The protein to be bound, the target, is a polymerase nucleotidyl transferase domain-containing protein from Aurantimonadaceae: MAAVTISERKTREAARRSQAAARVAARLQNFARDEGGRFVLFGSAARGTMSYKSDFDVLVDFPLEREHAAFAFLEDLCRSEGLDLDALTLRTMSEVFLHRNQADLRVLA
The binder is a nanobody, a single antibody domain that reaches its target mainly through three loops, CDR1, CDR2 and CDR3; the starting sequence was: QVQLVESGGGSVQAGGSLRLSCAASGKTSSLLRVGWFRQAPGKEREGVAALMTITGRTYYADSVKGRFTVSLDNAKNTVYLQMNSLKPEDTALYYCAAAASVSGSGLDPDQYNYWGQGTQVTVSA

Here is the predicted structure of the unmutated complex.
């Protein structure tokens, strides 16, 4: 019990990321509801299949005047939970991305 | 399409200061991260400083923290790197880079889509 294997460290980190992602998602949903926008998880975060090295993939979909607050909240929350944020904004992104990834999206609003 | 052009490089004695500029043109409203990287002869390119364009938050490599400051002038679409208390170890070709997504601290060159040609900084003992 004094030493952990590389495989055990990876399993612990995957579990930590999954639990952190669930806490973060709940907070993001509350923020989006209260502030009038949405966060959209994609990739392994949306599927619930985060590994020890997975990014927390988020599309930020807020009106321009609220984008600063949304990104600040998202960045702070991911930093506090030790998640590797990978964020995009719908303002600069095509609808083709959303259609291409619809099966792997999780909307938080 | 984004174009990045660095300027402000040069030679300076140890302890001196330089300010690098990176003028961005093209579809710059899509950029969420801008950063500065450097590459010394015989070494791999390393992240120096990064800035998230929407929040203004900054990130620095430990080797430059407290000496370098990255900033953004949105009106001019220009990113600056103020380099103070320069050391010979800061000698390198400095690159400006930009990305359309936010990834980590922004000090990983693999996370960047657009690159400038570089500007040389030489610090003599």
């Amino acid at each position: 019990m004094a030493a952990v294997t590389i495989s055990e460290r990876k399993t612990r980190e995957a579990a930590r990321r999954s639990q952190a992602a669930a806490r973060v998602a709940a907070r993001l949903q509350n923020f989006a509801r209260d502030e009038g926008g949405r966060f959209v998880l994609f990739g392994s975060a949306a599927r619930g299949t985060m590994s020890y090295k997975s990014d927390f993939d988020v599309l930020v979909d807020f009106p321009l005047e609220r984008e600063h607050a949304a990104f600040a909240f998202l960045e702070d929350l991911c930093r506090s939970e030790g998640l590797d944020l990978d964020a995009l904004t719908l303002r600069t992104m095509s609808e083709v991305f959303l259609h291409r990834n619809q099966a792997d999206l999780r909307v938080l609003a | 399409q984004v174009q990045l052009v660095e300027s402000g490089g040069g030679s300076v004695q140890a302890g001196g200061s330089l300010r690098l500029s990176c003028a961005a043109s093209g579809k710059t409203s899509s950029l969420l991260r801008v950063g500065w990287f450097r590459q010394a002869p015989g070494k791999e390119r390393e992240g120096v400083a990064a800035l998230m364009t929407i929040t203004g938050r900054t990130y620095y490599a430990d080797s430059v923290k407290g000496r370098f400051t990255v900033s953004l002038d949105n009106a001019k679409n220009t990113v600056y790197l103020q380099m103070n208390s320069l050391k010979p170890e800061d000698t390198a070709l400095y690159y400006c880079a930009a990305a359309a997504s936010v990834s980590g601290s922004g000090l990983d060159p693999d996370q960047y889509n657009y690159w400038g040609q570089g500007t040389q900084v030489t610090v003599s003992a």

Residues are numbered sequentially along each chain as shown. The structures are computed models, and each change in binding is likewise a prediction, not a measurement.

The site on the target combined a helix, a strand and nearby loops. The helix offered Glu67, His68, Phe71, Ala72, Glu75, Asp76 and Arg79, a greasy patch bordered by charge. The strand ran from Leu85 to Thr89, and the loops included Lys53, Ser54, Asp55 and Asp84. In the starting model, the binder's CDR2 lay over the helix, with Ile54 against Phe71 and Arg57 paired with Glu75 and Asp76. CDR3 followed the strand, where Val102 made a backbone-to-backbone hydrogen bond with the target's Ala87. CDR1 placed Leu32 on Leu88 and Thr89. Each trial below altered the working design, meaning the best design so far.

Trial 1 was L32F, in CDR1. Leu32 had rested on the target's Leu88 and Thr89. If L32F was introduced into the binder, binding was predicted to weaken by a large margin, so the change was dropped. The model gave no placement of Phe32 that could be trusted, so its contacts are unknown. A plausible reason is that the bulkier aromatic ring did not fit where leucine had.

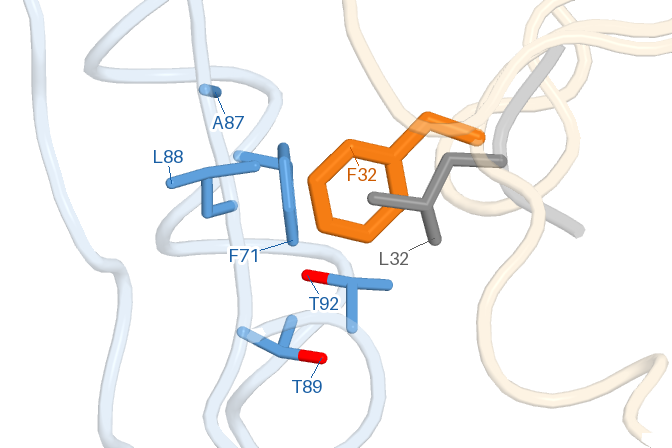
Close-up of L32F, with the old side chain in gray, the new one in orange, and the target's Phe71, Ala87, Leu88, Thr89 and Thr92 in blue. Each close-up shows one of several predicted models, with close polar atoms joined by dashes; the text goes by what most predictions agree on, which may be fewer bonds.

Trial 2 was Q111K, near the end of CDR3. Gln111 had made no steady contact with the target. The Q111K variant was predicted to show stronger binding than the running best, and it became the working design. Lys111 formed a salt bridge with the target's Asp55. The likely reason is simple charge pairing: a positive side chain now faced an acid that glutamine had left unanswered.

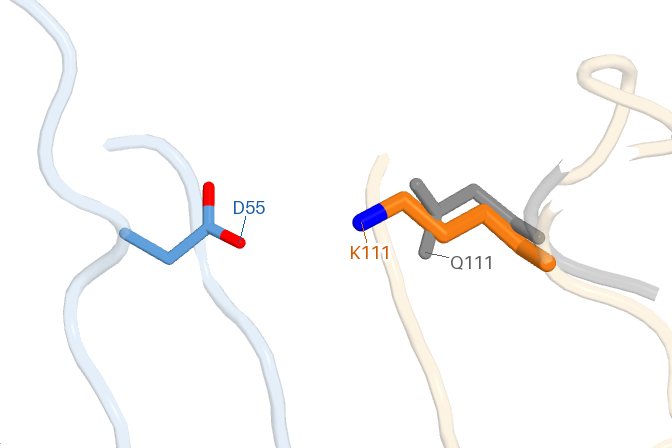
Close-up of Q111K with the target's Asp55.

Trial 3 was R57Y, in CDR2. Arg57 had paired with the target's Glu75 and Asp76 and rested on Ala72, though it also sat near Arg79, a like charge. For R57Y, predicted binding was lower, and arginine stayed. Tyr57 still covered Ala72, Glu75 and Asp76 and hydrogen-bonded to Asp76, while the binder's Thr55 gained a hydrogen bond to Glu75. The loss of two salt bridges probably outweighed those gains.

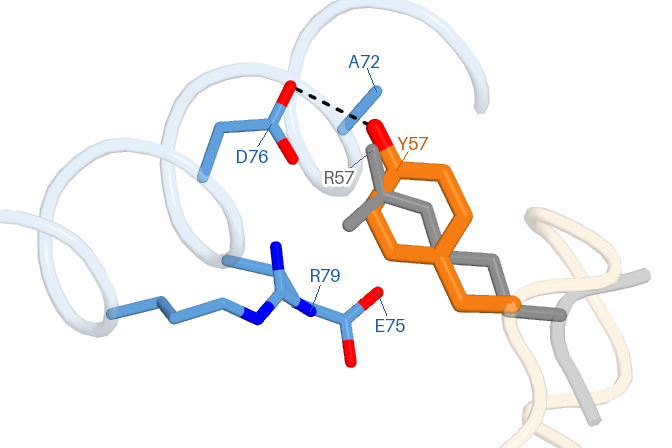
Close-up of R57Y with the target's Ala72, Glu75, Asp76 and Arg79.

Trial 4 was V102Q, in CDR3. At this stage Val102's one steady contact was the backbone pairing with the target's Ala87. Put simply, V102Q was predicted to make the binder stick to the target just as before, and the working design was kept. Gln102 preserved the backbone pairing, lay against Phe71 and hydrogen-bonded to Glu75. Nearby, the binder's Met52 let go of Phe71 while Leu32 took hold of it, so gains and losses may have roughly cancelled.

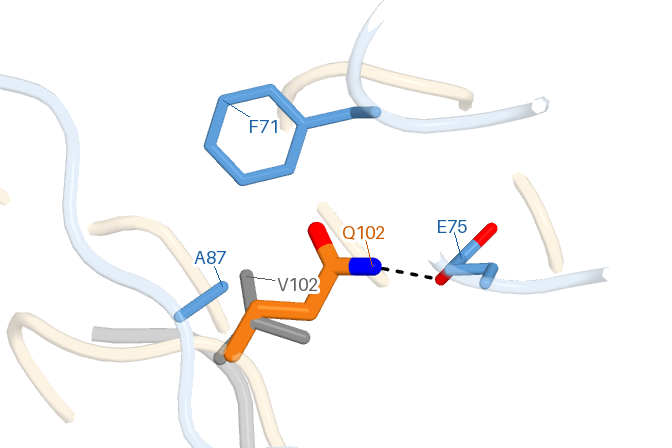
Close-up of V102Q with the target's Phe71, Glu75 and Ala87.

Trial 5 was V102G, at the same position and again starting from valine. Seemingly, the predicted affinity of the V102G variant was lower than that of the running best, and the change was dropped. Gly102 kept the backbone pairing with Ala87, so that bond cannot explain the drop. The binder's Tyr59 lost a hydrogen bond to Glu75, while Ala100 gained a backbone one to Thr92. Glycine's lack of a side chain, and the looser backbone that comes with it, may have been the cost.

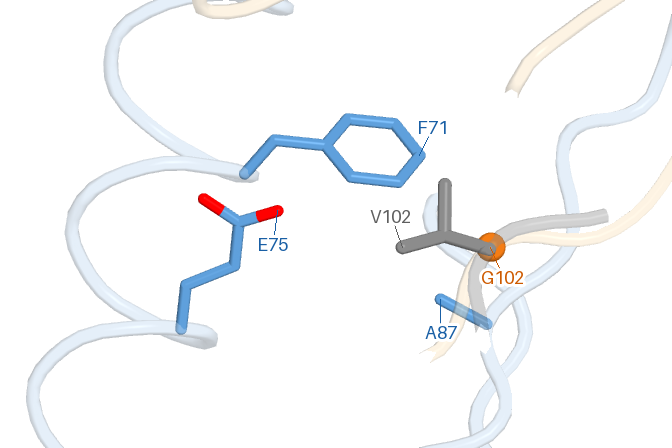
Close-up of V102G with the target's Phe71, Glu75 and Ala87.

Trial 6 was I54L, in CDR2. Ile54 had nestled among the target's Glu67, His68 and Phe71. If I54L was introduced, binding was predicted to weaken greatly, so isoleucine stayed. Leu54 kept Phe71 and made a backbone hydrogen bond to His68, but its side chain no longer covered Glu67 or His68. Leucine is as greasy as isoleucine and the same size, so the difference probably lay in shape, with the branch placed farther along the chain.

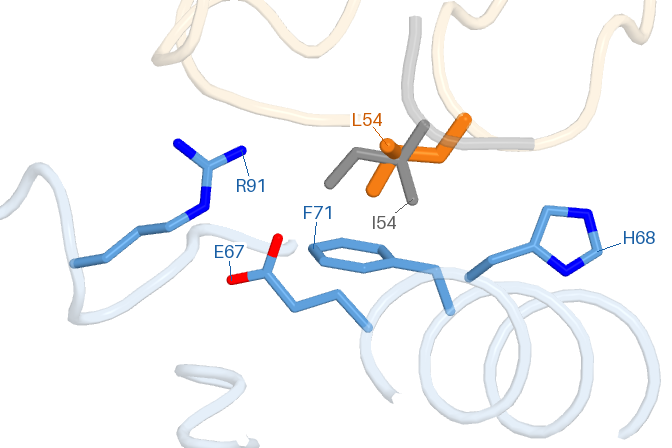
Close-up of I54L with the target's Glu67, His68, Phe71 and Arg91.

Trial 7 was S105R, in CDR3. Ser105 had made no steady contact with the target. The S105R variant was predicted to show stronger binding than the running best, and it was carried forward. Arg105 formed salt bridges with the target's Asp55 and Asp84, and its side chain hydrogen-bonded to the backbone of Lys53. It also came near Arg17, a like charge, and a few CDR2 contacts shifted. Pairing with two acids probably outweighed that repulsion.

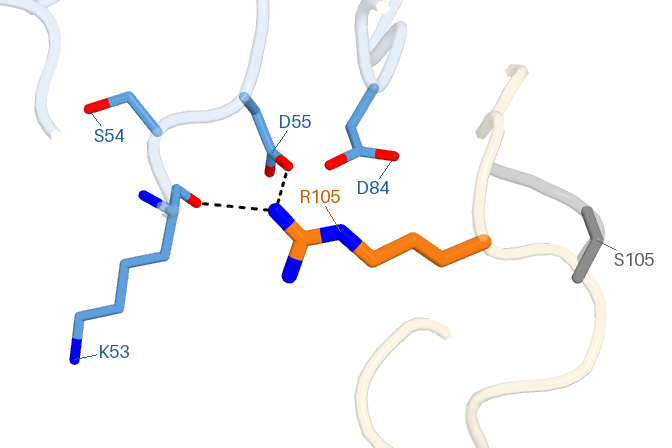
Close-up of S105R, the old binder laid onto the new pose, with the target's Lys53, Ser54, Asp55 and Asp84.

Trial 8 was V102I. In the new working design, Val102 touched the target's Phe71 and Glu75 as well as pairing with Ala87 through its backbone. For V102I, predicted binding was much lower, and valine stayed. Ile102 kept Phe71 and the backbone pairing and added side-chain contact with Ala87, but gave up Glu75. Elsewhere, Arg105 lost its salt bridge with Asp55. One extra carbon may have been enough to disturb a close fit.

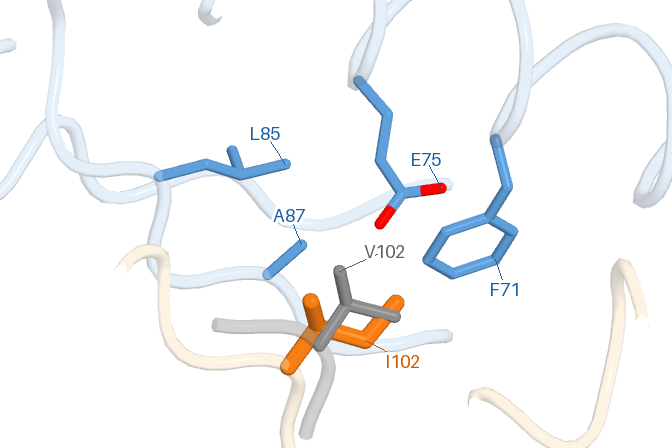
Close-up of V102I with the target's Phe71, Glu75, Leu85 and Ala87.

Trial 9 was R57K. Arg57 was paired with the target's Glu75 and Asp76, close to Arg79. Put simply, R57K was predicted to make the binder stick to the target far less tightly, and it was dropped. Lys57 held Asp76 but not Glu75, and still sat near Arg79. The lost salt bridge may be part of the cost. It cannot be all of it, since uncharged Tyr57 had seemed less harmful in its own trial.

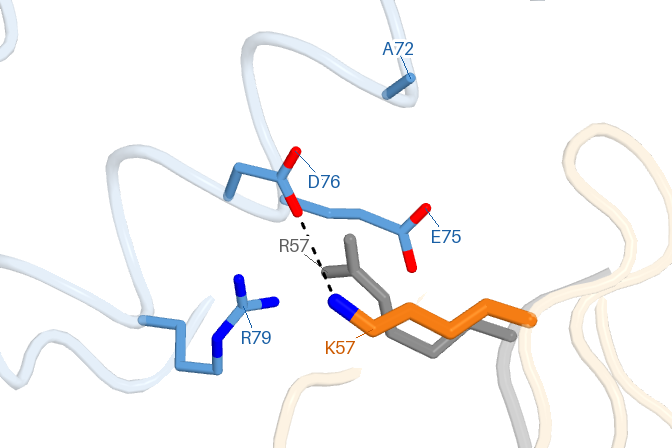
Close-up of R57K with the target's Ala72, Glu75, Asp76 and Arg79.

Trial 10 was T55D, in CDR2. Thr55 had rested on the target's Phe71, Ala72 and Glu75 and hydrogen-bonded to Glu75. Seemingly, the T55D variant's predicted affinity was far lower than that of the running best, and threonine stayed. The model could not settle the binder's new Asp55 in a trustworthy position. Repulsion is the likely trouble, since the change brought a negative charge to a spot beside Glu75.

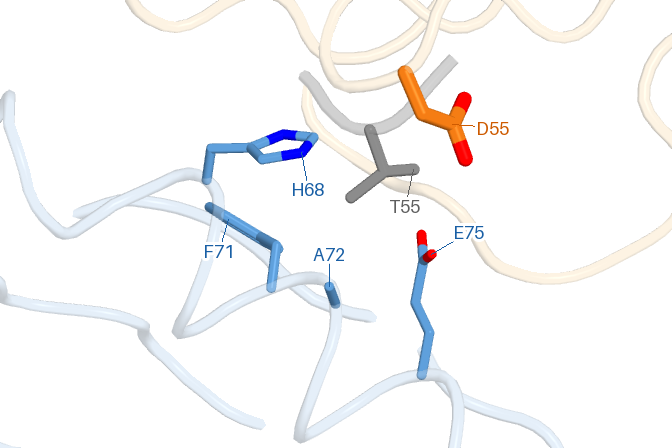
Close-up of T55D with the target's His68, Phe71, Ala72 and Glu75.

Trial 11 was Y59G, in CDR2. Tyr59 had only a glancing contact with the target's Glu75. If Y59G was introduced, binding was predicted to weaken greatly, and the change was not kept. Gly59 touched nothing steadily. Leu32 and Met52 of the binder gained contact with Phe71, but Arg105 lost its salt bridge with Asp55 and Val102 its hold on Glu75. Tyr59's own contact was too slight to explain the drop; perhaps its bulk had helped to support the loop.

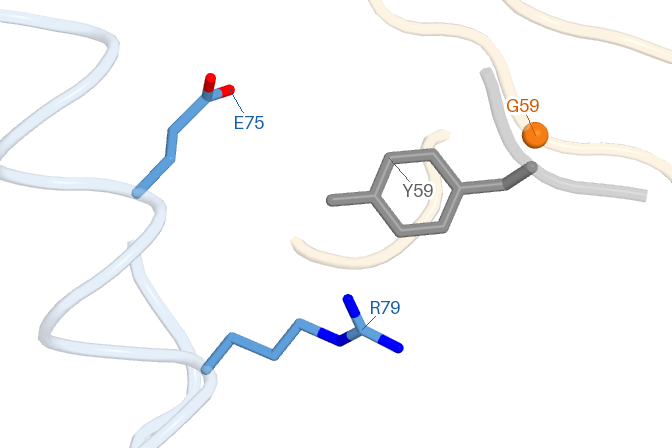
Close-up of Y59G with the target's Glu75 and Arg79.

Trial 12 was S30D, in CDR1. Ser30 had grazed the target's Thr92. The S30D variant was predicted to show far weaker binding than the running best, so serine stayed. Asp30 only grazed Arg91 and Thr92. An acid near an arginine might have been expected to help, but no salt bridge formed, and the contacts do not explain so large a loss.

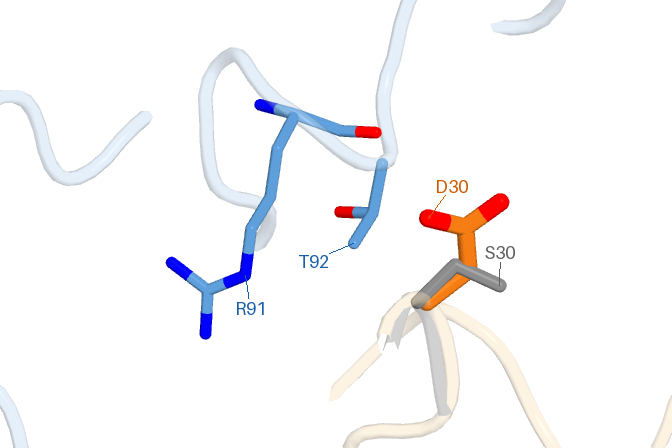
Close-up of S30D with the target's Arg91 and Thr92.

Trial 13 was G104S, in CDR3. Gly104 had paired backbone to backbone with the target's Leu85. For G104S, predicted binding was higher, and the change was carried forward. Ser104 kept that pairing, added a side-chain hydrogen bond to the backbone of Leu85 and touched Asp84. Arg57 lost some contact with Glu75 but kept its salt bridge. A small polar side chain probably suited this strand edge because it added a bond without disturbing the existing one.

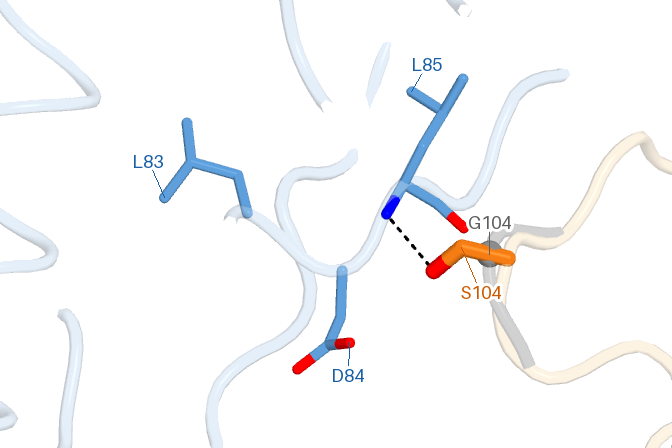
Close-up of G104S with the target's Leu83, Asp84 and Leu85.

Trial 14 was T55D again, now in the updated working design. Thr55 still touched the target's Phe71, Ala72 and Glu75, with its hydrogen bond to Glu75. Put simply, T55D was predicted to make the binder stick far less tightly, and it was dropped again. This time the new side chain could be placed, and it sat close to Glu75 with none of threonine's contacts. That supports like-charge repulsion as the reason.

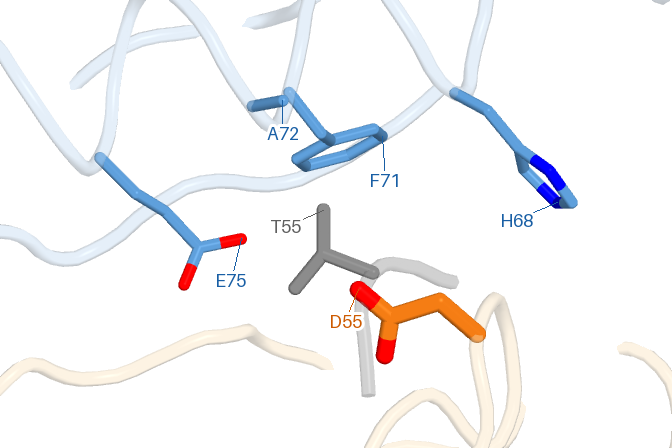
Close-up of T55D in the updated design with the target's His68, Phe71, Ala72 and Glu75.

Trial 15 returned to R57Y. Arg57 held its salt bridges with the target's Glu75 and Asp76, near Arg79. Seemingly, the R57Y variant's predicted affinity was about the same as that of the running best, and arginine was kept. Tyr57 now rested on Arg79 and hydrogen-bonded to it, while the binder's Met52 reached Glu75. Swapping a like-charge neighbor for a favorable contact may have offset the lost salt bridges.

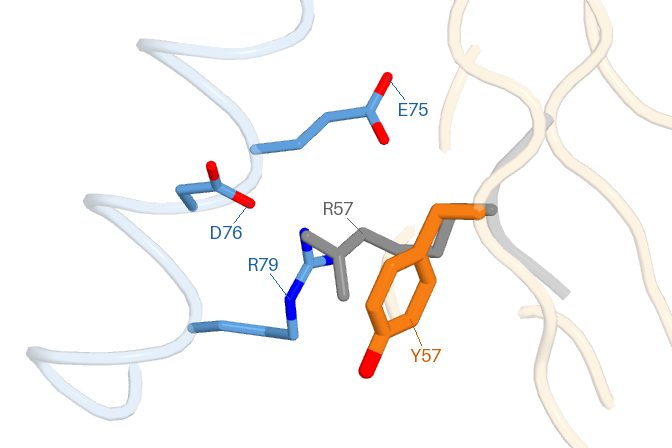
Close-up of R57Y in the updated design with the target's Glu75, Asp76 and Arg79.

Trial 16 was L32V, in CDR1. Leu32 still lay on the target's Leu88 and Thr89. If L32V was introduced, binding was predicted to weaken, and leucine stayed. Val32 made no steady contact. The shorter side chain probably could not reach the surface that leucine had covered.

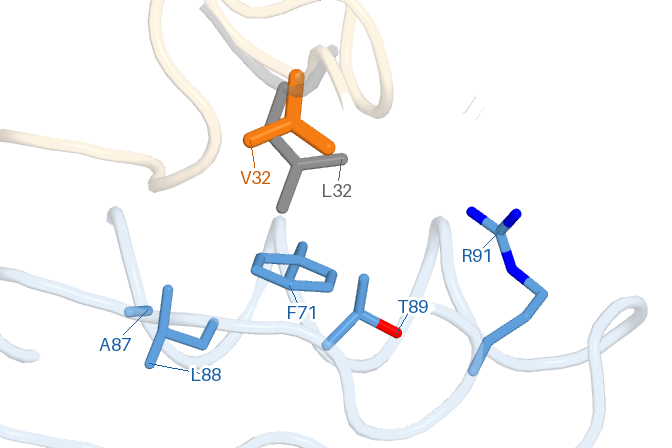
Close-up of L32V with the target's Phe71, Ala87, Leu88, Thr89 and Arg91.

Trial 17 was V102K. Val102 touched the target's Phe71 and Glu75 and paired with Ala87. The V102K variant was predicted to show far weaker binding than the running best, so valine stayed. Lys102 kept Glu75 and the backbone pairing but lost Phe71, and the model showed no salt bridge with Glu75. A charged chain was probably a poor replacement for a greasy one here.

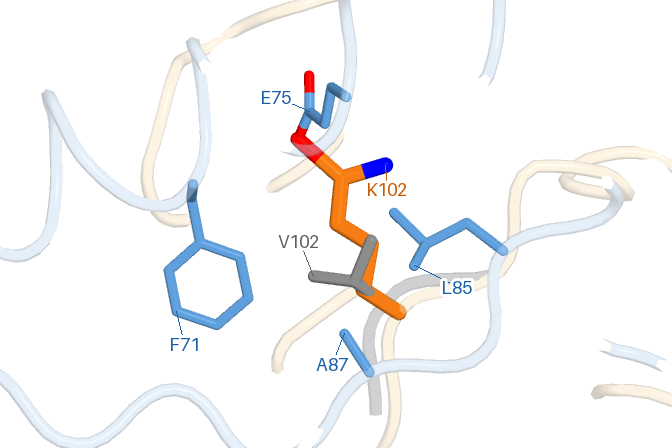
Close-up of V102K with the target's Phe71, Glu75, Leu85 and Ala87.

Trial 18 was V102F, replacing that same valine and its contacts with Phe71, Glu75 and Ala87. For V102F, predicted binding was lower, and the change was dropped. Phe102 kept all of these and added Leu85, yet the binder's Thr55 lost its contacts with Glu75, and Ser104 lost touch with Asp84. The large ring probably gained surface at its neighbors' expense.

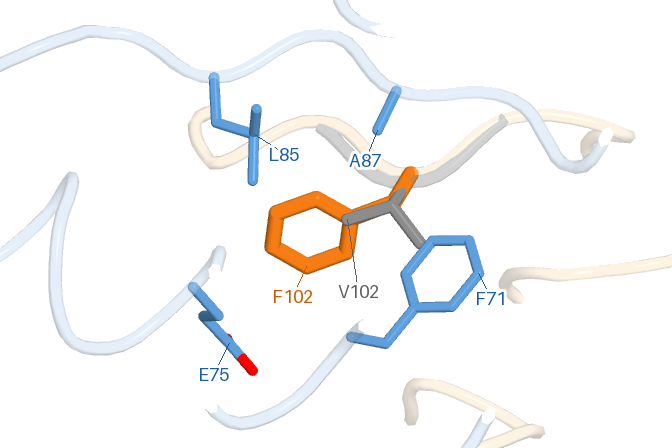
Close-up of V102F with the target's Phe71, Glu75, Leu85 and Ala87.

Trial 19 was A100Y, in CDR3. Ala100 had only brushed the target's Leu88. Put simply, A100Y was predicted to make the binder stick just as before, and alanine was kept. Tyr100 brushed Leu88 and Thr92 without settling on either, so the added size seems to have found nothing firm to hold.

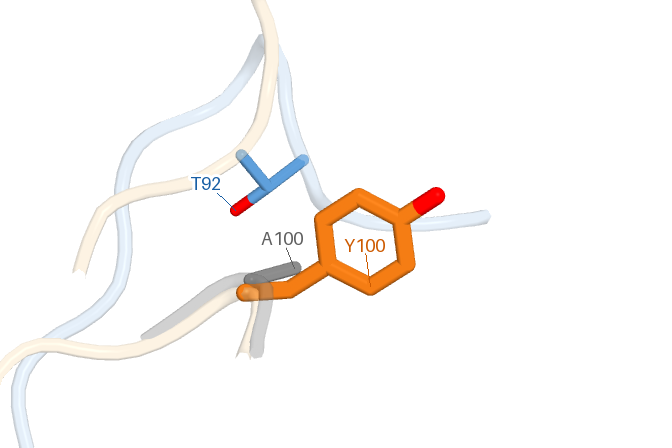
Close-up of A100Y with the target's Thr92.

The best design overall was therefore the one reached in trial 13, carrying Q111K, S105R and G104S. Its predicted binding was far better than that of the start, and its sequence was: QVQLVESGGGSVQAGGSLRLSCAASGKTSSLLRVGWFRQAPGKEREGVAALMTITGRTYYADSVKGRFTVSLDNAKNTVYLQMNSLKPEDTALYYCAAAASVSSRGLDPDKYNYWGQGTQVTVSA

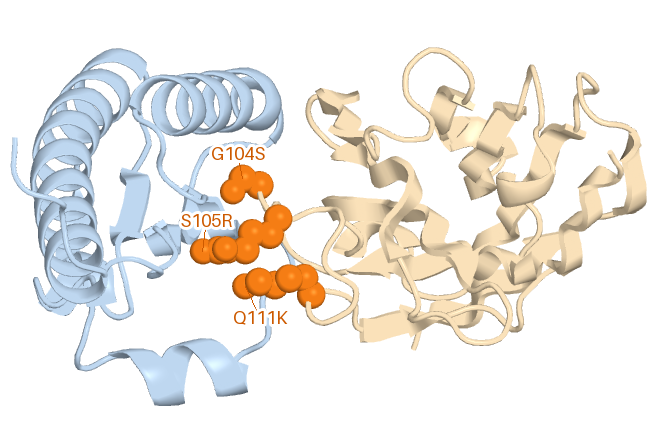
The whole final complex, with the target in pale blue, the binder in pale orange, and the side chains that differ from the start as orange spheres.

What the predictions favor can be read along the interface. Toward the target's Asp55 and Asp84, they favor positive side chains, here Lys111 and Arg105. Along the strand, position 104 suits a small polar residue that keeps the backbone pairing with Leu85. Position 102 suits a modest side chain: valine was never beaten, glutamine matched it in an earlier design, and glycine, isoleucine, phenylalanine and lysine all fell short.

Over the helix, position 54 favors isoleucine against Phe71, and position 55 favors threonine, with an acid beside Glu75 best avoided. Position 57 is less settled. Arginine pairs with Glu75 and Asp76 and lysine was a poor substitute, but tyrosine went from worse to equal as the design around it changed. Position 59 favors keeping tyrosine over glycine, though its contacts do not show why. In CDR1, position 32 favors leucine over both the shorter valine and the bulkier phenylalanine, and position 30 favors serine over aspartate, for reasons the models leave open.